User: What chemical problem does the FlgN protein from Eubacteriales pose for a binder? I have a 69-residue minibinder to start from.

Target sequence: MGEKSKDMIIKIQSLLEEKKAALEEIYELTLGQKNDIENNEGENLHGFIDKKQVEIDKIKKIDEDFEEAAKLLKEELQIESFESISVADYPEFKNIKDLITDIMDLARSIMELEEQNKIKVQNLIDDIKKDIKMVNSGQKFLKAYDKPNINISGIYIDSKK

Starting binder: MDDDERFKISSVIFLQFALKFYREVAKAVAKKAKKSDDDDESAAASIKELEEAIEEYEEALDSVDEVEE

Predicted structure:
Amino acid sequence: MGEKSKDMIIKIQSLLEEKKAALEEIYELTLGQKNDIENNEGENLHGFIDKKQVEIDKIKKIDEDFEEAAKLLKEELQIESFESISVADYPEFKNIKDLITDIMDLARSIMELEEQNKIKVQNLIDDIKKDIKMVNSGQKFLKAYDKPNINISGIYIDSKK
Amino acid sequence: MDDDERFKISSVIFLQFALKFYREVAKAVAKKAKKSDDDDESAAASIKELEEAIEEYEEALDSVDEVEE
Repeated sequence: MGEKSKDMIIKIQSLLEEKKAALEEIYELTLGQKNDIENNEGENLHGFIDKKQVEIDKIKKIDEDFEEAAKLLKEELQIESFESISVADYPEFKNIKDLITDIMDLARSIMELEEQNKIKVQNLIDDIKKDIKMVNSGQKFLKAYDKPNINISGIYIDSKK
Repeated sequence: MDDDERFKISSVIFLQFALKFYREVAKAVAKKAKKSDDDDESAAASIKELEEAIEEYEEALDSVDEVEE
């Protein structure tokens, strides 16, 4: 088609390459979180969280720029979706479709890894909750002890029934 | 909405909620480390805060997943 469409395609390829790189970094950071949870009780989570937020913010900006560029290209080509484009008819789209596939596969891999990490983190949280439940049981005993049965040591079996 | 738009919206939202969840976990881990030498009243207050954070995160995840369907 025209030179304008080719420039739009190049811009979109660059944005998708940047998004793929940011997701690759998020994947590596998520593996680092897994190691921290498993080996350091999550002691270093703040560092991984901060670095992942930087990459997520990059992706938000990239997605804004992609949406604008994709809208303009769809208008130029008179299409509603890039998925409707045949690579046989438009060979220039092969790299774009490959990048989108790579990005979707990578995002799914990150989601699967996050689900694994959620399970491991829940075990850590459950241990914290167990310790807290022991404290609450002690508070229940203190409340019952404050009731004015004056027998402290010779605990008669009250009619709880 | 096509696959790349749907997955874009879903994955960015999921990543942001997962990160919010991890921030609450990091707070709980830090409180546990500090608390190991401290009083029981602070521990009881921390339970409520942690339970609320977990529930909010799980509800947010459920809402995102249901939008996909």

Advisor: The site is a long, mostly helical surface where leucines, isoleucines and methionines lie among lysines and glutamates. The binder's two helices have to cover greasy patches while accommodating the charges beside them. Every structure and effect described here is computed, and none comes from a binding measurement. Each mutant is compared with the working design, initially your starting binder.

User: Binder Leu19, in the first helix, rests against target Ile49, Lys52, Gln53 and Ile56, while Ala43, in the second, grazes target Ile132. Does L19R/A43I weaken binding?

Advisor: Yes, it is predicted to. No reliable complex emerges, so there are no new contacts to read. Arginine may sit poorly between isoleucines and beside a lysine, but the two changes cannot be separated here.

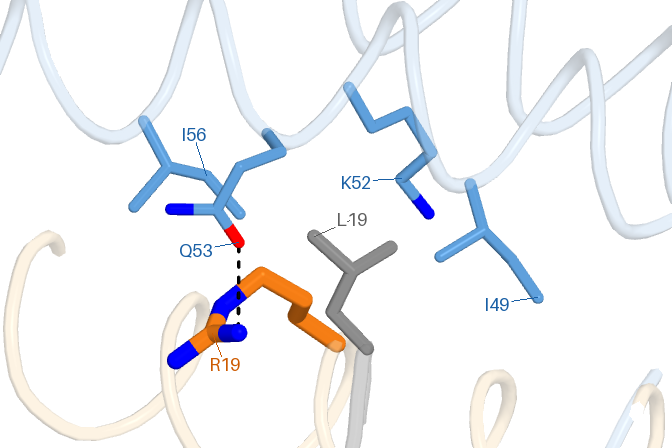
L19R beside target Ile49, Lys52, Gln53 and Ile56, with the old side chain gray, the new one orange and target residues blue. Dashes in these pictures mark polar contacts in a single prediction; the description keeps to bonds found in a majority of the models.

User: Binder Gln16 hydrogen-bonds to target Gln53 and Lys60, and Ile54 lies on target Ile125. Briefly: Q16L/I54W and binding?

Advisor: No clear predicted effect. Leu16 meets target Ile56, and Trp54 leans on target Lys118. Binder Leu61 gains target Met111, while binder Val12 leaves Lys60. New packing may roughly repay the lost hydrogen bonds.

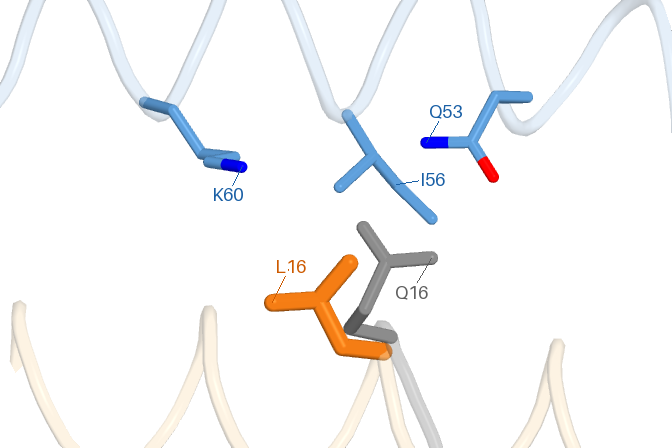
Q16L with target Gln53, Ile56 and Lys60.

User: In the binder's opening loop, Asp2 forms a salt bridge with target Lys74 and a hydrogen bond with Ser81. Binder Ser10 has no regular partner. Tell me whether D2Y/S10D gains or loses affinity.

Advisor: Neither; computed affinity is about unchanged. Tyr2 trades those links for a backbone hydrogen bond with target Glu83, and Asp10 stays free. The salt bridge seems dispensable, perhaps because water competes for it.

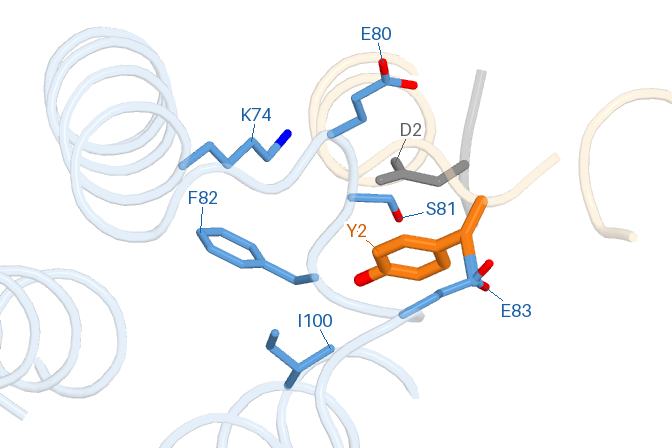
D2Y with target Lys74, Glu80, Ser81, Phe82, Glu83 and Ile100.

User: In the first helix, Phe14 covers target Met111 and Glu114, and Leu15 meets target Ile26 and Ile56. Does F14N/L15A leave affinity intact?

Advisor: No, predicted affinity drops, and the binder finds no dependable placement. Shrinking two neighboring hydrophobic side chains probably leaves greasy target surface uncovered, though either change could be responsible.

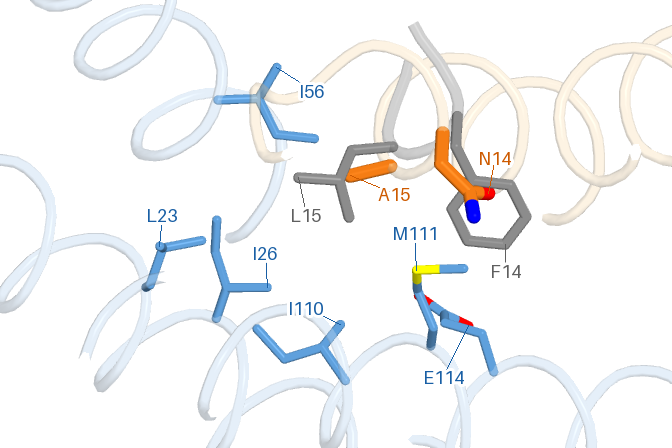
F14N and L15A with target Leu23, Ile26, Ile56, Ile110, Met111 and Glu114.

User: Take that same Phe14 alone. Does F14M strengthen binding?

Advisor: No, modelled binding stays about the same. Met14 keeps target Met111 but not Glu114. A flexible hydrophobic chain apparently can stand in for the ring.

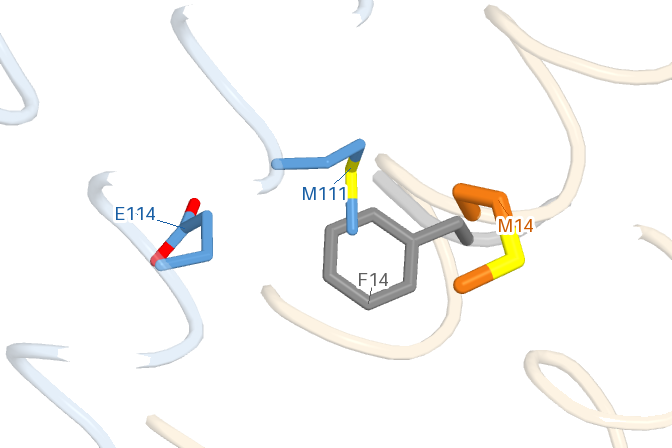
F14M with target Met111 and Glu114.

User: Binder Phe7 sits on target Met104, Ala107 and Met111, and Leu19 still lies between target Ile49 and Ile56. Would F7W/L19E help or hurt?

Advisor: Neither, really, in the prediction. Trp7 relocates to target Phe66, with a backbone hydrogen bond to target Lys19. Glu19 forms a salt bridge with target Lys52 but approaches the like charge of Glu114. These gains and costs may cancel.

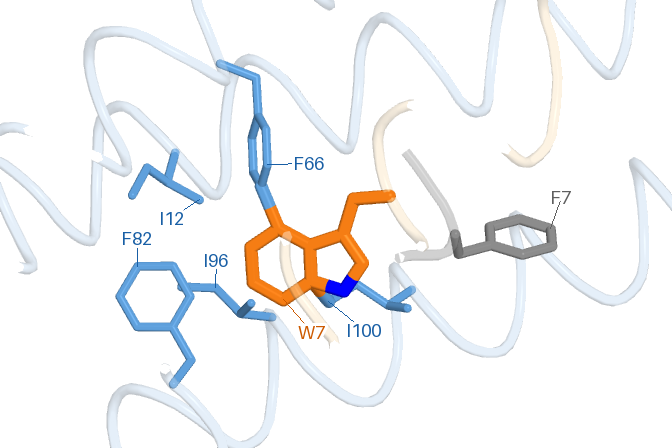
F7W, with the old binder laid onto the new pose, near target Ile12, Phe66, Phe82, Ile96 and Ile100.

User: Binder Asp3 lies near target Glu83, another negative charge. Does D3E weaken binding?

Advisor: No, predicted binding looks unaffected. Glu3 has no lasting partner, and binder Lys8 loses touch with target Asp63. The repulsion may have been minor to begin with.

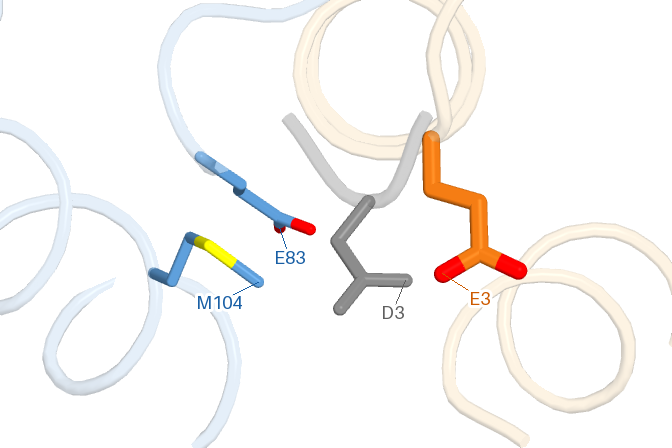
D3E with target Glu83 and Met104.

User: Phe21, in the binder's first helix, rests on target Lys118 and Val121. Briefly: F21W and binding?

Advisor: It improves predicted binding, and this becomes the working design. Trp21 keeps those partners and adds target Asn117. Next door, binder Tyr22 gains hydrogen bonds to target Gln33 and Asn117, although binder Phe14 and Ile47 lose some packing. The broader ring probably fills this spot better and may help seat the tyrosine.

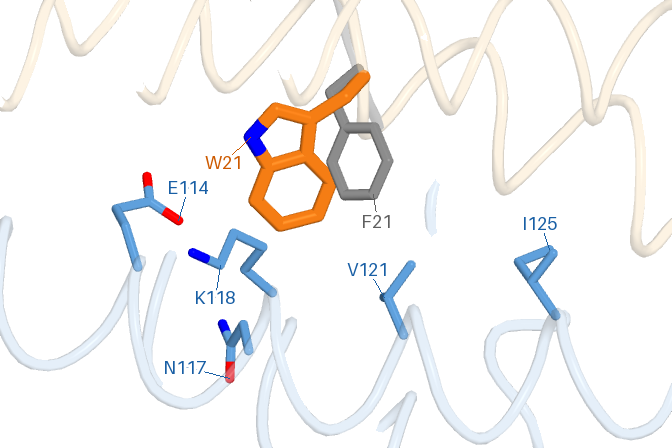
F21W with target Glu114, Asn117, Lys118, Val121 and Ile125.

User: Binder Asp3 is still near target Glu83, and Val29 touches target Glu43. Tell me whether D3H/V29F gains or loses affinity.

Advisor: Neither; expected affinity hardly moves. His3 finds no partner. Phe29 spreads over target Asn40, Glu41, Gly42 and Leu45, but binder Tyr22 loses its bond to Gln33, and binder Lys32 its salt bridge with Asp131. Those losses may offset the added coverage.

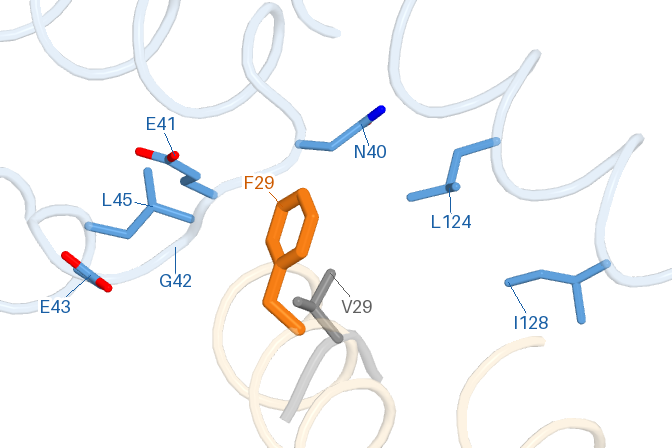
V29F with target Asn40, Glu41, Gly42, Glu43, Leu45, Leu124 and Ile128.

User: Binder Ala18 touches target Glu114. Tyr22 hydrogen-bonds to target Gln33, Glu114 and Asn117 and lies against Ile49. Does A18M/Y22H leave affinity intact?

Advisor: No, predicted affinity drops sharply, with no trustworthy pose. Histidine is probably too short to reproduce the tyrosine's network, and methionine may crowd a space that suits alanine. The pair leaves open which matters more.

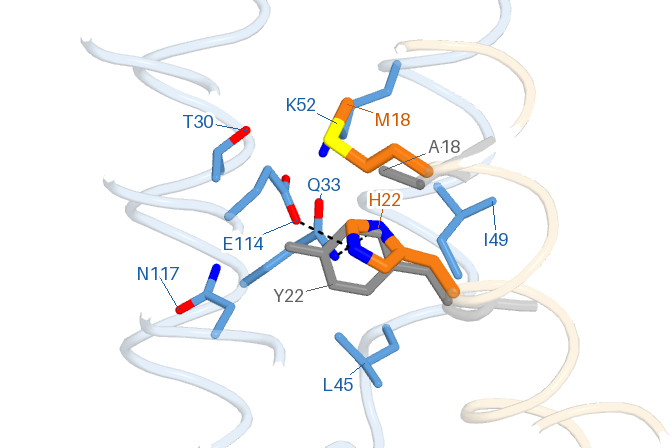
A18M and Y22H with target Thr30, Gln33, Leu45, Ile49, Lys52, Glu114 and Asn117.

User: Binder Lys8 forms a salt bridge with target Glu67. Glu68, at the end of the second helix, has no settled contact. Does K8F/E68M strengthen binding?

Advisor: Yes, it strengthens computed binding, and both changes join the working design. The pose shifts. Phe8 nestles among target Leu16, Lys19, Asp63, Phe66 and Ile103, with a backbone hydrogen bond to Lys19, while Met68 reaches target Arg108 and Met111. Burying more hydrophobic surface plausibly outweighs the salt bridge, though the credit cannot be divided.

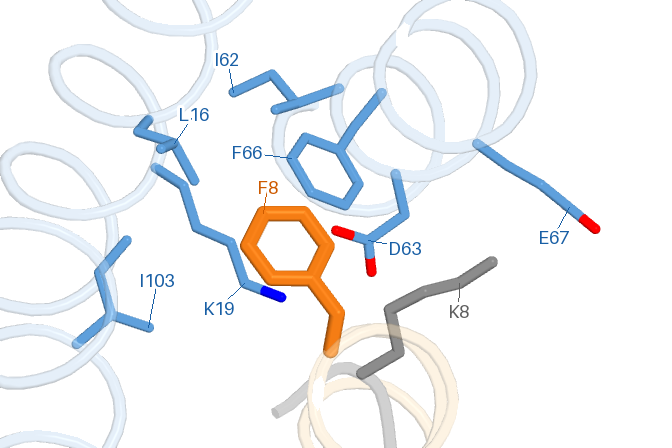
K8F with target Leu16, Lys19, Ile62, Asp63, Phe66, Glu67 and Ile103.

User: In the second helix, Glu49 has no regular partner and Glu51 pairs with target Lys129. Would E49Y/E51R help or hurt?

Advisor: Hurt, and by a wide predicted margin. Neither new residue holds a contact, the pose shifts, and binder Met68 slides from target Met111 to Met104. Reversing the charge opposite Lys129 is a plausible cause, but Tyr49 may contribute.

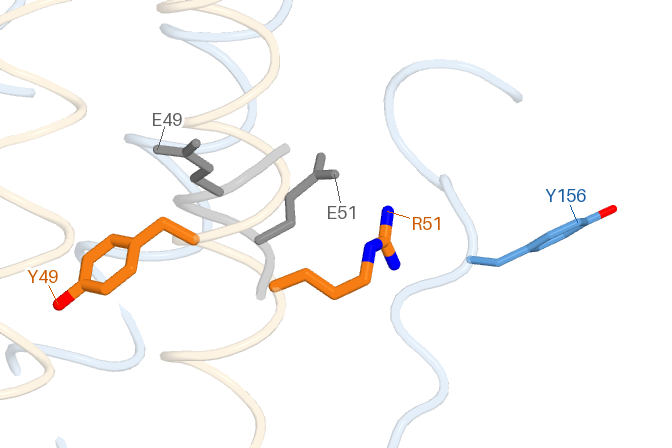
E49Y and E51R, with the old binder laid onto the new pose, near target Tyr156.

User: Ser46, in the same helix, makes no consistent target contact. Does S46T weaken binding?

Advisor: Yes, in the model it does. Thr46 has no partner either, so its own contacts offer no explanation. Binder Trp21 loses target Asn117, and Tyr22 its bond to Gln33. The branched side chain might disturb the helix and act indirectly.

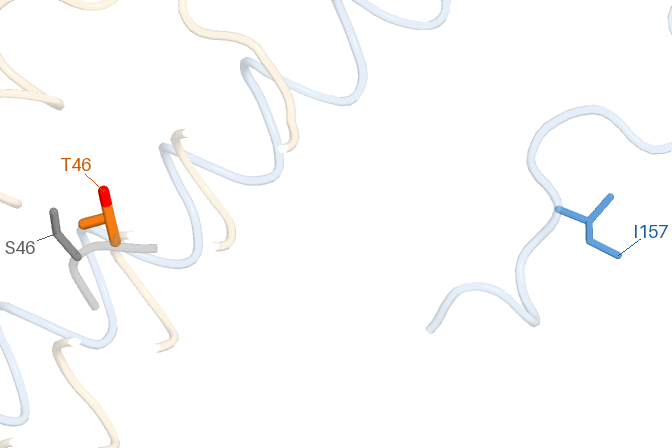
S46T with target Ile157.

User: Binder Asp3 now only brushes target Glu83, and Val12 lies on target Ile59 and Lys60. Briefly: D3P/V12L and binding?

Advisor: Predicted binding improves, and the working design takes both. Pro3 rests against Glu83, and Leu12 keeps Lys60 but not Ile59. Binder Tyr57 gains packing with target Glu115, while binder Asp4 no longer sits close to Glu83. Proline can suit the start of a helix, and leucine favors helices more than valine, so either could help. Simply removing the charge at position 3 seems insufficient, given the mutant carrying histidine there.

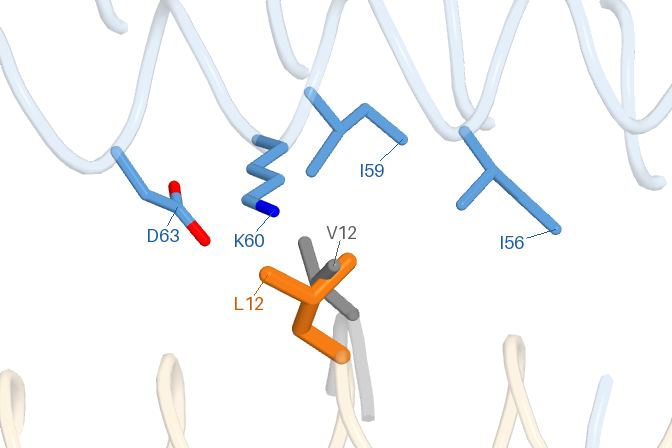
V12L with target Ile56, Ile59, Lys60 and Asp63.

User: In the second helix, Ile47 touches target Lys129. Tyr57 lies on target Glu115 and Lys118 and hydrogen-bonds to Glu115. Tell me whether I47L/Y57F gains or loses affinity.

Advisor: It loses a great deal of predicted affinity. Leu47 only skims target Ile125 and Lys129. Phe57 lies against target Glu114 and Lys118, without the hydroxyl that bonded to Glu115. The missing bond, the looser fit at position 47, or both could explain it.

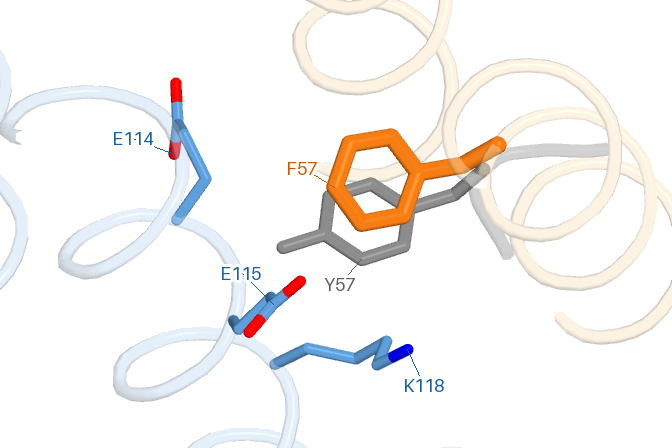
Y57F with target Glu114, Glu115 and Lys118.

User: One turn along, binder Leu61 contacts target Met111 and Glu115. Does L61F leave affinity intact?

Advisor: Computed affinity actually increases, so Phe61 enters the working design. Its partners are the same, so the contacts alone do not explain the gain. The ring may cover Met111 more fully, as aromatic rings often pair well with methionine.

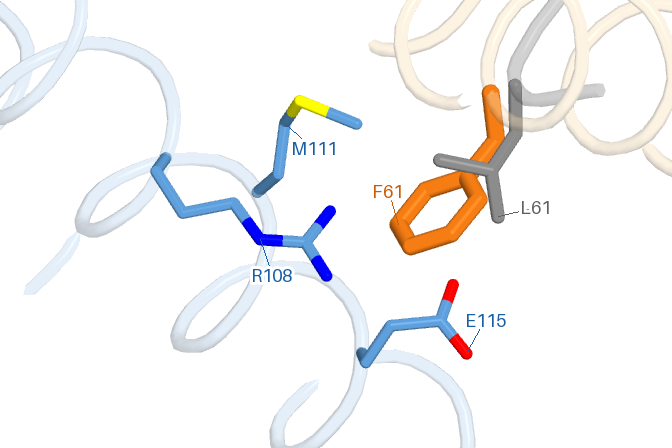
L61F with target Arg108, Met111 and Glu115.

User: Binder Ala43 now rests on target Ile132, and Val64 on target Met111. Does A43I/V64L strengthen binding?

Advisor: Yes, it is predicted to, and both are carried forward. Each keeps its partner, presumably covering it better with a larger side chain. Binder Phe7 also gains target Ile103, and Ala18 gains Glu114. Neither change is isolated, but the result points toward Arg19 as the trouble in L19R/A43I, albeit in a different background.

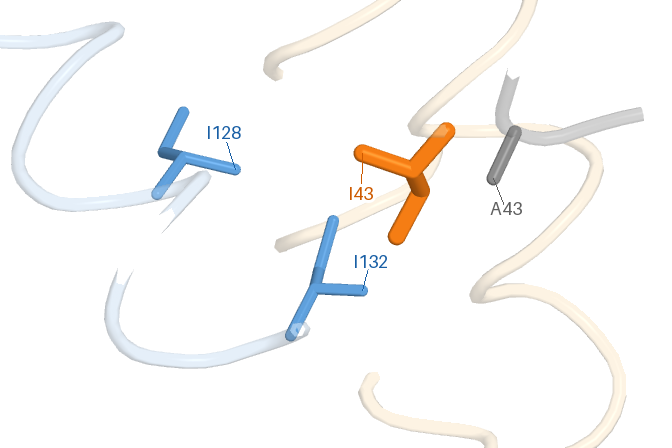
A43I, with the old binder laid onto the new pose, beside target Ile128 and Ile132.

User: Binder Glu5 sits near the like charge of target Glu67, and Leu19 still contacts target Ile49, Lys52, Gln53 and Ile56. Would E5V/L19Q help or hurt?

Advisor: Neither, really, as modelled. Val5 meets target Phe66 and Glu67. Gln19 keeps most of leucine's packing and hydrogen-bonds to target Gln53 and the Ile49 backbone. Like glutamate earlier, it suggests that a polar residue of moderate size is tolerable if it finds partners.

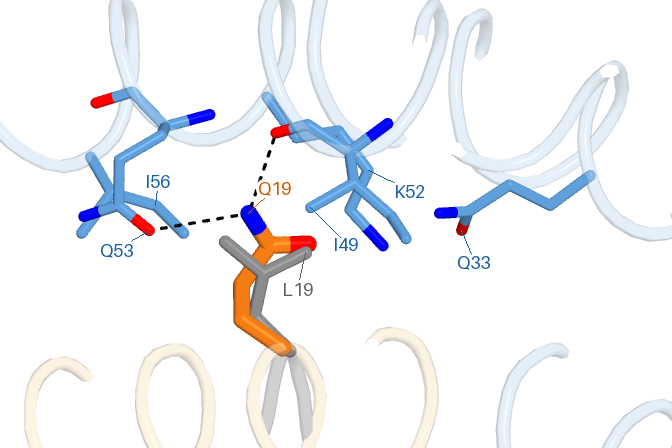
L19Q with target Gln33, Ile49, Lys52, Gln53 and Ile56.

User: Binder Leu19 remains in that spot, and Ile43 lies on target Ile132. Does L19W/I43T weaken binding?

Advisor: Yes, predicted binding is much weaker. Both residues keep their partners, but binder Ala18 loses target Glu114, and Tyr22 its bond to Gln33. Tryptophan may be too bulky here, as arginine may have been, or threonine may cover Ile132 poorly.

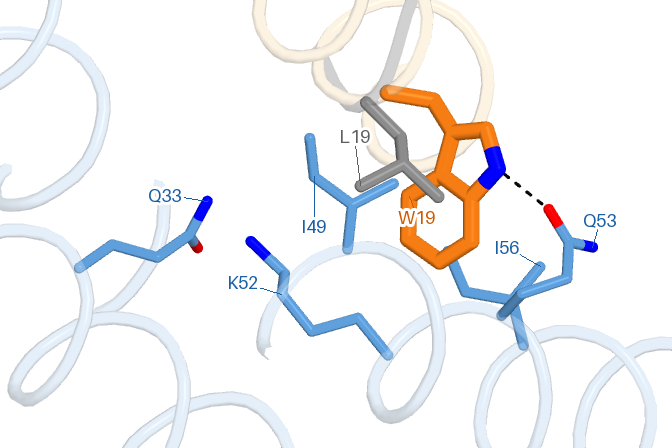
L19W with target Gln33, Ile49, Lys52, Gln53 and Ile56.

User: Which design comes out best overall?

Advisor: The one carrying D3P/K8F/V12L/F21W/A43I/L61F/V64L/E68M. Its predicted binding is far better than the starting binder's, and its interface is modelled with confidence.

Final binder: MDPDERFFISSLIFLQFALKWYREVAKAVAKKAKKSDDDDESIAASIKELEEAIEEYEEAFDSLDEVME

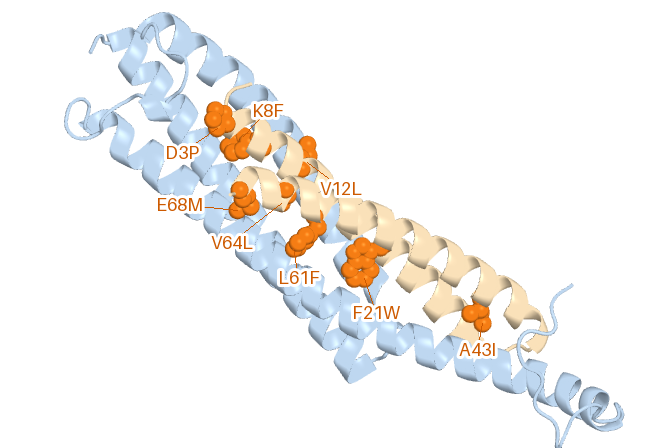
The whole final complex, with the target pale blue, the binder pale orange and side chains that differ from the start as orange spheres.

User: So what does this target want from a binder?

Advisor: The predictions favor hydrophobic coverage along both helices, with a few well-placed polar groups. In the binder's first helix, that means Phe8 by target Leu16 and Phe66, phenylalanine or methionine at 14 on Met111, Leu15 on Ile26 and Ile56, and Trp21 over Asn117, Lys118 and Val121. Small Ala18 and hydrogen-bonding Tyr22 are best kept, and position 19 accepts leucine or a polar residue of similar size.

In the second helix, they favor Phe61, Leu64 and Met68 along the target's Met104 to Met111 stretch, Ile43 on Ile132, and Ile47 by Ile125 and Ile128. Tyr57 bonded to target Glu115 and Glu51 opposite Lys129 also look worth keeping. Only Trp21 and Phe61 show their benefit as single changes; most other preferences are inferred from pairs.

The predictions argue against shrinking binder positions 14 and 15 together, putting arginine or tryptophan at 19, reversing the charge at 51, replacing Tyr22 or Tyr57, and placing threonine at 46. Extra contacts alone are no guarantee: the favored designs add hydrophobic bulk while preserving the tyrosines' hydrogen bonds.